Study guide: a nanobody against a BolA family regulator

The target is a BolA family transcriptional regulator from Pseudomonadota; the sequence may be one domain of it. The binder is a nanobody, and both chains are numbered sequentially from their first residue.

Target sequence: MNNDKLISEVKELLSKRFNTTRIEIIDDSENHVGHSGNSGGAHLNLEIVSVDFEGLSRVERHKFIYKCLDGFIPVKIHALKVLALSPSEL

Starting binder sequence: DVQLQASGGGSVQAGGSLRLSCVASQNISVFNNMGWYRQVPGSQRERVALIIRDLTSEAGSVEGRFTISRDNAKNSIYLQMNNLKPEDSAVYYCRANRRKYYWGQGTQVTVSS

The two are predicted to dock like this:
């Protein structure tokens, strides 16, 4: 499954909405082909580093990221695994 | 050094509305994030709402009733509180983060049934 356009759109949106120093997305969709309930949406692993996350909990960071991507989830992005870090955590 | 001044608290009956304001001593665009927290005696401060740039997030207990917003021209963030309930009674604090946390002094909100 080739999700390069989707990944580029997600990276662009995240870069626009957050002050990021790194965004990395790994397409994990091949490991979920044939999964019950899979309608062909992408399975993505996201690593994002942003100064905006300084002093926020993991839950708070995840809520902001999911809110930012609400136009993609759950249809275009079926599953999203998130690692959200601040620069001070590197 | 950064100073935050919170205001707008008061007494209101259940179902009522209040609007809290937090004015910063400098341009709020310099902060990594800002938010509103509340505390009742004997409990930890709990997050009520956060704002990053143009994105907002409200705690589940207040979602749909409370809205955080900001006005860069006035160096302020706001908390619009609608349909207030007695369990919303607390001291409300604003917080900003840049290199460290800055807290405003609290403003008391009291909701009577």

The site on the target joins helix residues, among them Arg17, Asp52, Glu60, Phe64 and Lys67, to a loop that includes Glu54, Gly55 and Leu56. It therefore mixes greasy side chains with charges of both signs. In the starting design, CDR2 does much of the work: the binder's Leu50, Ile52 and Leu55 pack around the target's Phe64, Asp54 forms a salt bridge with Arg17, and the backbones of Thr56 and Glu58 hydrogen-bond to Lys67 and Lys63. From CDR1, the Asn33 side chain hydrogen-bonds to the backbone of Asp52 and Glu54. From CDR3, Tyr101 packs on Gly55 and hydrogen-bonds to its backbone. Framework Arg47 pairs with Glu60.

Structures and binding changes alike are computer predictions here, not laboratory measurements.

1. Q: Two neighbors in CDR2 change: threonine 56 to isoleucine and serine 57 to asparagine. What happens to predicted binding?
A: It is reduced, so the starting design remains the best design so far. Ile56 keeps the backbone hydrogen bond to the target's Lys67. Asn57 still packs on Phe64 and adds Lys63, while the binder's Asn97 newly packs on Glu54. Extra contacts do not help here; one possible reason is that a greasy residue 56 sits poorly beside charged Lys67.

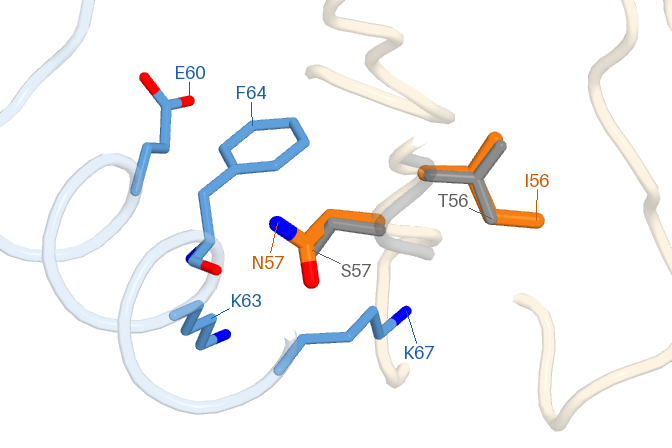
Close-up of serine 57 to asparagine and threonine 56 to isoleucine, old side chains gray and new ones orange, with target residues Glu60, Lys63, Phe64 and Lys67 in blue. The close-ups each come from a single predicted structure, whose polar contacts are dashed; the text goes by what most predictions agree on, which may be fewer bonds.

2. Q: Now asparagine 32 to valine, in CDR1, is paired with threonine 56 to tyrosine, in CDR2. Better or worse?
A: This variant is a far poorer predicted binder, and neither swap is kept. Before, Asn32 packs on the target's Val51 and the backbone of Thr56 bonds to Lys67. Afterwards the model settles on no trustworthy placement, so there are no new contacts to compare. Tyrosine's bulk at 56 may be hard to fit, but the pair cannot be separated.

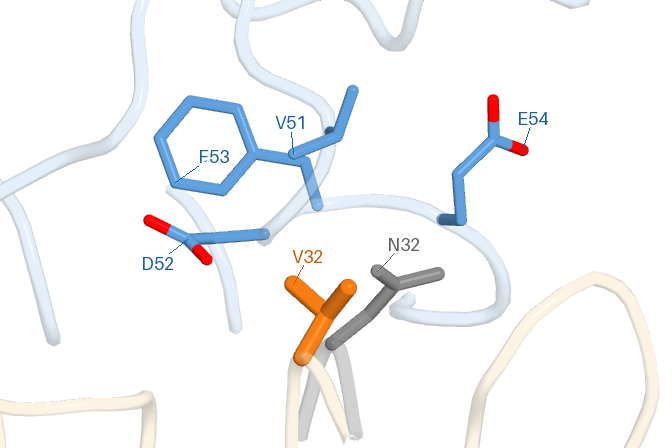
Close-up of asparagine 32 to valine, laid onto the earlier design's pose, with target residues Val51, Asp52, Phe53 and Glu54.

3. Q: The next variant combines threonine 56 to serine in CDR2 with tyrosine 101 to phenylalanine in CDR3. Which way does it go?
A: Predicted affinity rises, and both swaps are carried forward. Ser56 keeps the backbone hydrogen bond to Lys67. Phe101 still packs on the target's Gly55 but gives up the side-chain hydrogen bond to its backbone. Perhaps the aromatic ring matters more than the hydroxyl, though the contacts alone do not explain the gain or divide it between the swaps.

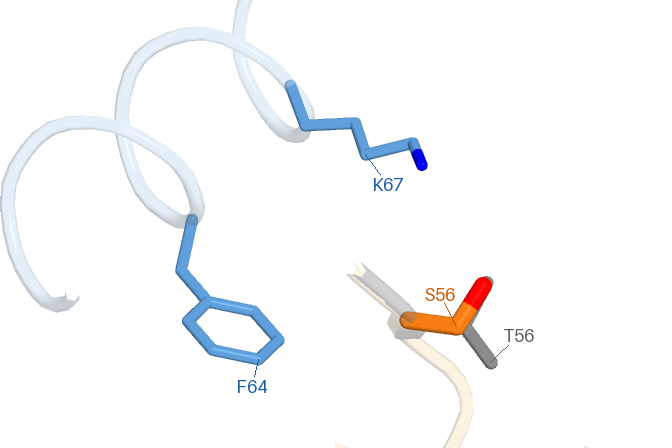
Close-up of threonine 56 to serine, with target residues Phe64 and Lys67.

4. Q: Starting from that design, serine 56 becomes isoleucine and arginine 95, in CDR3, becomes lysine. What is the result?
A: Computed binding goes down sharply, and the best design so far is unchanged. Ser56 had its backbone bond to Lys67, while Arg95 only grazed Gly55 and Leu56. No reliable pose emerges for the variant. Isoleucine's lack of polarity beside Lys67 may again count against it, but the arginine swap could also contribute.

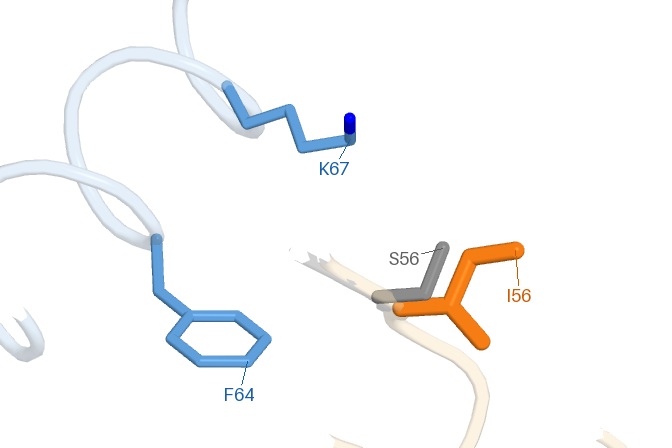
Close-up of serine 56 to isoleucine, with target residues Phe64 and Lys67.

5. Q: What follows from arginine 53 to isoleucine in CDR2 together with phenylalanine 101 to leucine in CDR3?
A: A much poorer predicted binder, so both swaps are dropped. The whole pose shifts. Ile53 packs on the target's Arg17 and Lys67, where Arg53 had only light contacts, but Leu101 leaves Gly55 and lies just within reach of Asn19. Asn33 loses its bond to the backbone of Glu54 and its packing on Leu56, gaining a hydrogen bond to Asp52. Leucine has no aromatic ring to lay against Gly55, which may be part of the trouble.

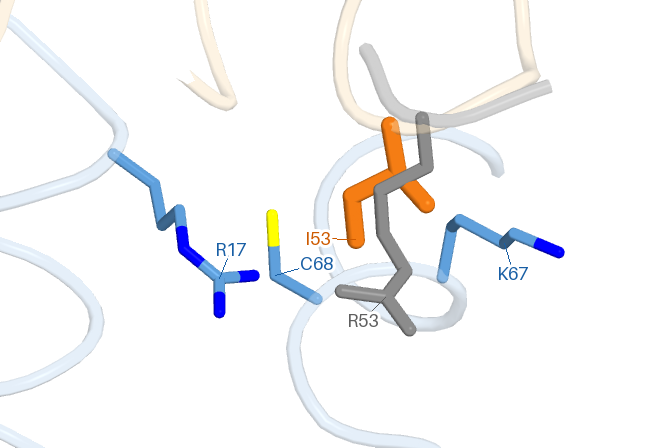
Close-up of arginine 53 to isoleucine, the old binder laid onto the new pose, with target residues Arg17, Lys67 and Cys68.

6. Q: Two CDR2 swaps come together: isoleucine 52 to valine and aspartate 54 to leucine. How does the variant fare?
A: Predicted binding is greatly reduced, and the best design so far stands. In that design Ile52 packs among the target's Phe18, Asp52, Phe53 and Phe64, and Asp54 forms a salt bridge with Arg17. The variant yields no dependable pose. Leucine cannot pair with Arg17's charge, a likely cost, though the valine may add to it.

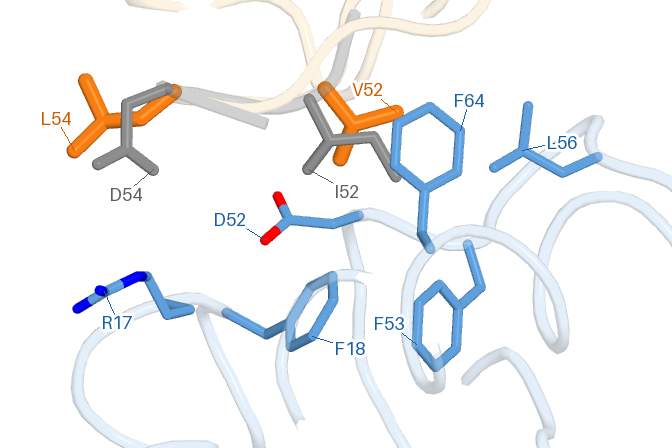
Close-up of isoleucine 52 to valine and aspartate 54 to leucine, with target residues Arg17, Phe18, Asp52, Phe53, Leu56 and Phe64.

7. Q: A single swap this time, leucine 50 to isoleucine, at the start of CDR2. Does so mild a change matter?
A: Yes: predicted affinity falls, and Leu50 stays. Ile50 still packs on the target's Leu56 and Phe64 but loses Glu60, and nearby Ile52 loses Phe53. The two side chains are equal in size but branch differently, so isoleucine may simply fill this spot less well.

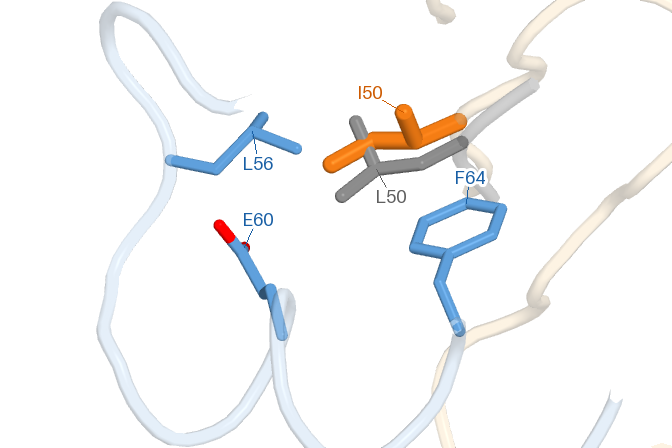
Close-up of leucine 50 to isoleucine, with target residues Leu56, Glu60 and Phe64.

8. Q: What if asparagine 33 in CDR1 becomes histidine while leucine 55 in CDR2 becomes proline?
A: The variant is a far poorer predicted binder and is set aside. Asn33 had been hydrogen-bonding to the backbone of Asp52 and Glu54 and packing on Leu56; Leu55 had been packing on Arg17, Phe18 and Phe64. No convincing pose replaces these contacts. Proline's rigidity may disturb the loop, but either swap could be at fault.

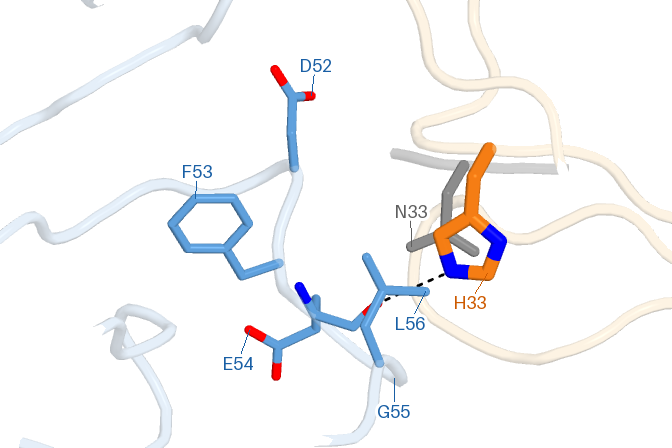
Close-up of asparagine 33 to histidine, with target residues Asp52, Phe53, Glu54, Gly55 and Leu56.

9. Q: Tyrosine now goes in twice: asparagine 33 to tyrosine and serine 56 to tyrosine. Is that an improvement?
A: No, computed binding drops a long way, and the best design so far keeps both original residues. At stake are Asn33's hydrogen bonds to the backbone of Asp52 and Glu54, and the backbone bond from Ser56 to Lys67. The model offers no firm pose to show what becomes of them. Two much larger side chains may be too much for this contact surface.

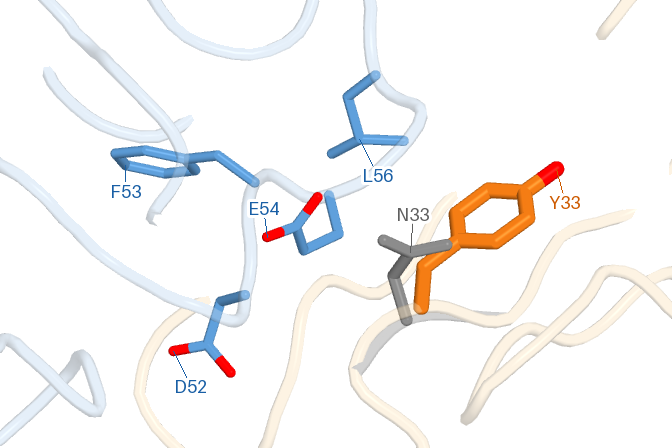
Close-up of asparagine 33 to tyrosine, laid onto the earlier design's pose, with target residues Asp52, Phe53, Glu54 and Leu56.

10. Q: In CDR2, isoleucine 52 changes to glycine and leucine 55 to tyrosine. What does the prediction say?
A: It says binding is much weaker, so neither swap survives. Both original residues pack on the target's Phe18 and Phe64, with Ile52 also touching Asp52 and Phe53 and Leu55 touching Arg17. The variant's placement is too uncertain to read. Glycine has no side chain to cover those greasy residues, a plausible loss, but the tyrosine's share is unknown.

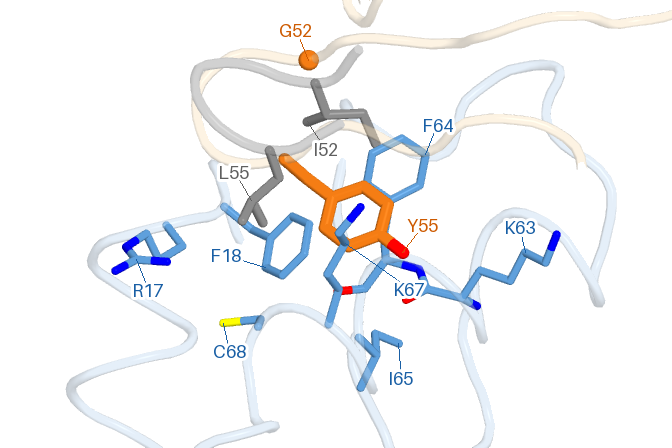
Close-up of leucine 55 to tyrosine and isoleucine 52 to glycine, laid onto the earlier design's pose, with target residues Arg17, Phe18, Lys63, Phe64, Ile65, Lys67 and Cys68.

11. Q: One CDR3 swap stands alone: asparagine 97 to phenylalanine. Up or down?
A: Up: this is a better predicted binder, and Phe97 is carried forward. Residue 97 packs on the target's Glu54 both before and after. Elsewhere, the binder's Asn32 gains packing on Asp52 and a hydrogen bond to it. The larger phenylalanine may cover more of the loop.

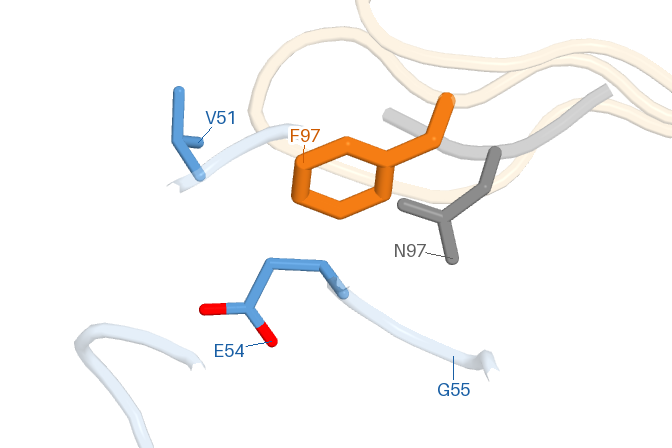
Close-up of asparagine 97 to phenylalanine, with target residues Val51, Glu54 and Gly55.

12. Q: With Phe97 in place, asparagine 33 alone becomes lysine. What changes?
A: Predicted binding is reduced, and Asn33 remains. Lys33 keeps the hydrogen bonds to the backbone of Asp52 and Glu54 but no longer packs on Leu56. Nearby, Asn32 leaves Val51, and Arg47 and Leu50 stop packing on Glu60. New contacts reach Lys16, Arg17 and Asn19 without making up the difference. Lysine's long, charged chain may suit Leu56 poorly.

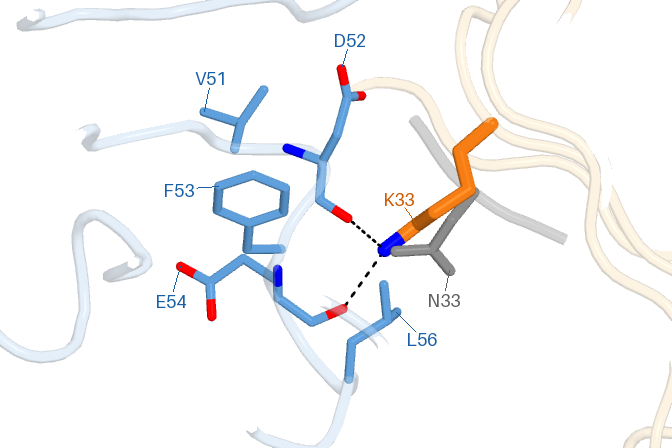
Close-up of asparagine 33 to lysine, with target residues Val51, Asp52, Phe53, Glu54 and Leu56.

13. Q: Isoleucine 52 to phenylalanine is joined by aspartate 54 to asparagine. Does the interface tolerate them?
A: Apparently not: the variant is a far poorer predicted binder, and the best design so far holds. Again Ile52's packing and Asp54's salt bridge with Arg17 are both put at risk, and again no trustworthy pose results. Asparagine is close to aspartate in size but uncharged, so the lost charge may matter; the bulkier phenylalanine may matter too.

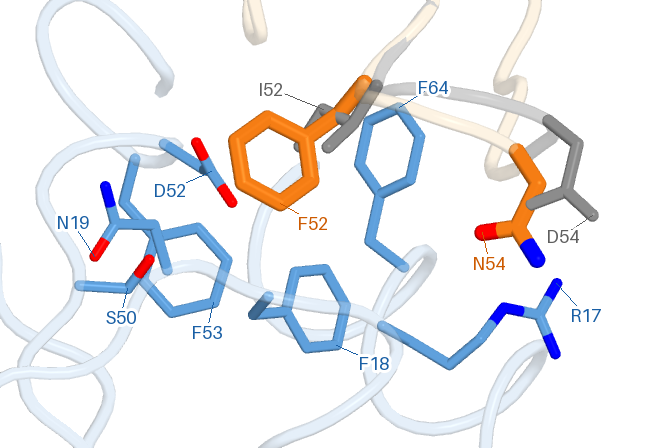
Close-up of isoleucine 52 to phenylalanine and aspartate 54 to asparagine, laid onto the earlier design's pose, with target residues Arg17, Phe18, Asn19, Ser50, Asp52, Phe53 and Phe64.

14. Q: Asparagine 32 becomes serine, and serine 57 becomes glutamate. Can a new charge help?
A: Not in this pairing: computed binding goes down, and both swaps are dropped. Glu57 does gain a salt bridge with the target's Lys67 and packs on Lys63 and Phe64. But Ser32 loses Asp52, bonding to the backbone of Val51 instead, while Ile52 loses Phe53 and Phe101 loses Glu54. Serine's shorter side chain may not reach what asparagine did.

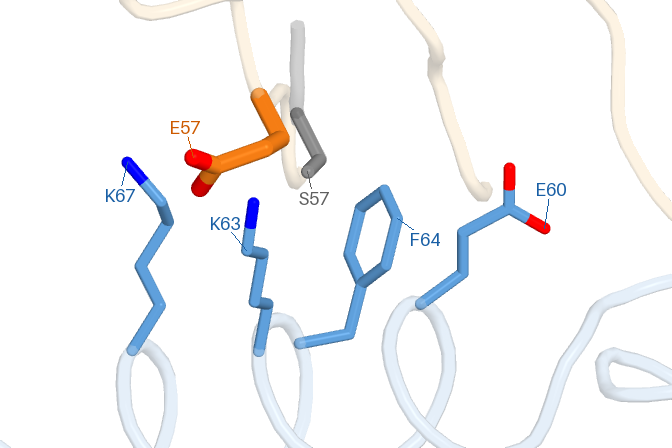
Close-up of serine 57 to glutamate, with target residues Glu60, Lys63, Phe64 and Lys67.

15. Q: Serine 56 to aspartate meets phenylalanine 97 to glycine. What is the outcome?
A: Predicted affinity falls steeply, leaving the best design so far as it was. Asp56 keeps its backbone bond to Lys67 and adds a salt bridge with it. Gly97, however, has no steady contact with the target, Asn32 stops packing on Val51 and Asp52, and Asn33 loses its bond to the backbone of Asp52. The missing aromatic side chain at 97 may outweigh the added charge pair.

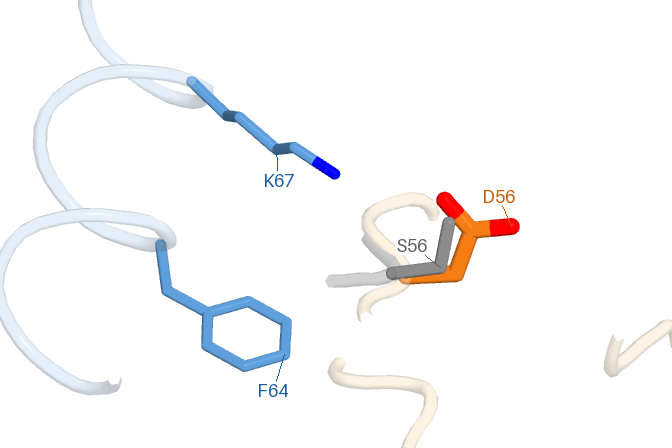
Close-up of serine 56 to aspartate, with target residues Phe64 and Lys67.

16. Q: Serine 29 in CDR1 becomes threonine, and serine 57 in CDR2 becomes isoleucine. Which way now?
A: Predicted binding is improved, and both swaps are carried forward. Residue 29 has no steady contact with the target before or after. Ile57 keeps Phe64 and adds packing on Glu60 and Lys63. Its larger, greasy side chain is the likelier source of the gain, though the two swaps were not tested apart.

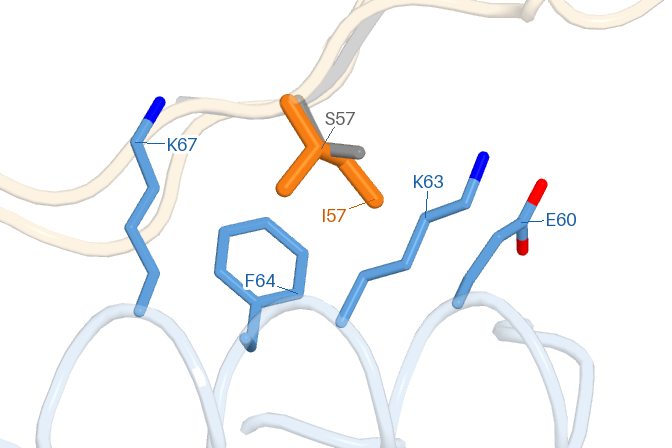
Close-up of serine 57 to isoleucine, with target residues Glu60, Lys63, Phe64 and Lys67.

17. Q: Two CDR2 neighbors shift slightly: isoleucine 51 to methionine and isoleucine 52 to valine. Is anything lost?
A: Yes, this is a poorer predicted binder, and neither swap is kept. Residue 51 only brushes Phe64 in both versions. Val52 still packs on Phe18, Asp52 and Phe64 but loses Phe53; Asn33 also loses Leu56, and Leu55 loses Arg17. Valine is smaller than isoleucine and may leave the pocket underfilled.

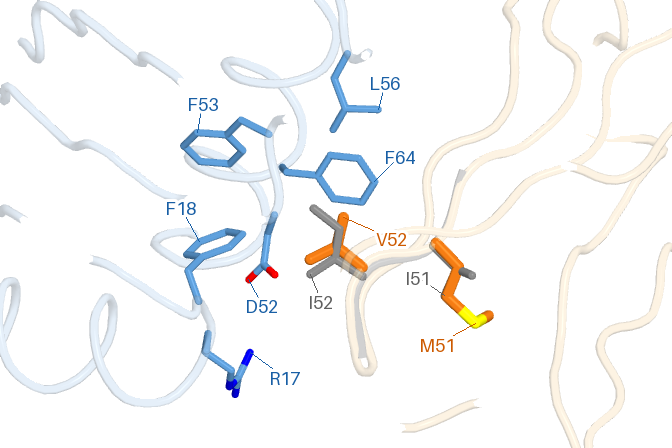
Close-up of isoleucine 52 to valine and isoleucine 51 to methionine, with target residues Arg17, Phe18, Asp52, Phe53, Leu56 and Phe64.

The overall best is therefore the design from variant 16, which carries Thr29, Ser56, Ile57, Phe97 and Phe101. It is a far better predicted binder than the starting design.

Final binder sequence: DVQLQASGGGSVQAGGSLRLSCVASQNITVFNNMGWYRQVPGSQRERVALIIRDLSIEAGSVEGRFTISRDNAKNSIYLQMNNLKPEDSAVYYCRAFRRKFYWGQGTQVTVSS

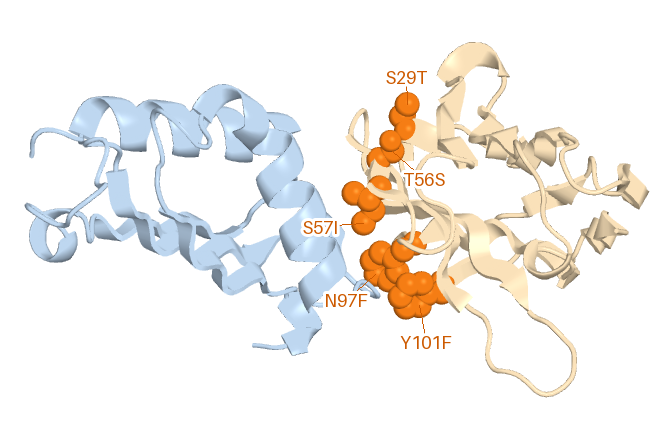
The whole final complex, target pale blue and binder pale orange, with the side chains that differ from the start as orange spheres.

What does this target want from a binder? The predictions favor a greasy CDR2 core around the target's Phe64: leucine at 50, isoleucine at 52 and leucine at 55. Only the change at 50 was tested alone; every swap at 52 or 55 lost, but always with a partner. Isoleucine at 57 appears to extend this core, whereas asparagine and glutamate there came in losing pairs.

Around the core, polarity and charge seem to matter. Aspartate at 54 faces Arg17, and both pairs that removed its charge did far worse. Asparagine at 33 reaches the loop's backbone; lysine lost on its own, and histidine and tyrosine lost in company. Asparagine at 32 is worth keeping, with the same caution about pairs. Arg47 pairs with Glu60 but was never varied.

At 56, a small polar residue looks best: serine came in with a gain, while isoleucine, tyrosine and aspartate appeared only in losing variants. In CDR3, an aromatic residue suits 97, where phenylalanine won alone, and probably 101, against Glu54 and Gly55.

What to avoid, then, is trimming or reshaping the greasy core, stripping the charge at 54, or crowding 33 and 56. Nor should a new salt bridge be trusted by itself: both variants that gained one with Lys67 lost contacts elsewhere and were predicted to bind less well.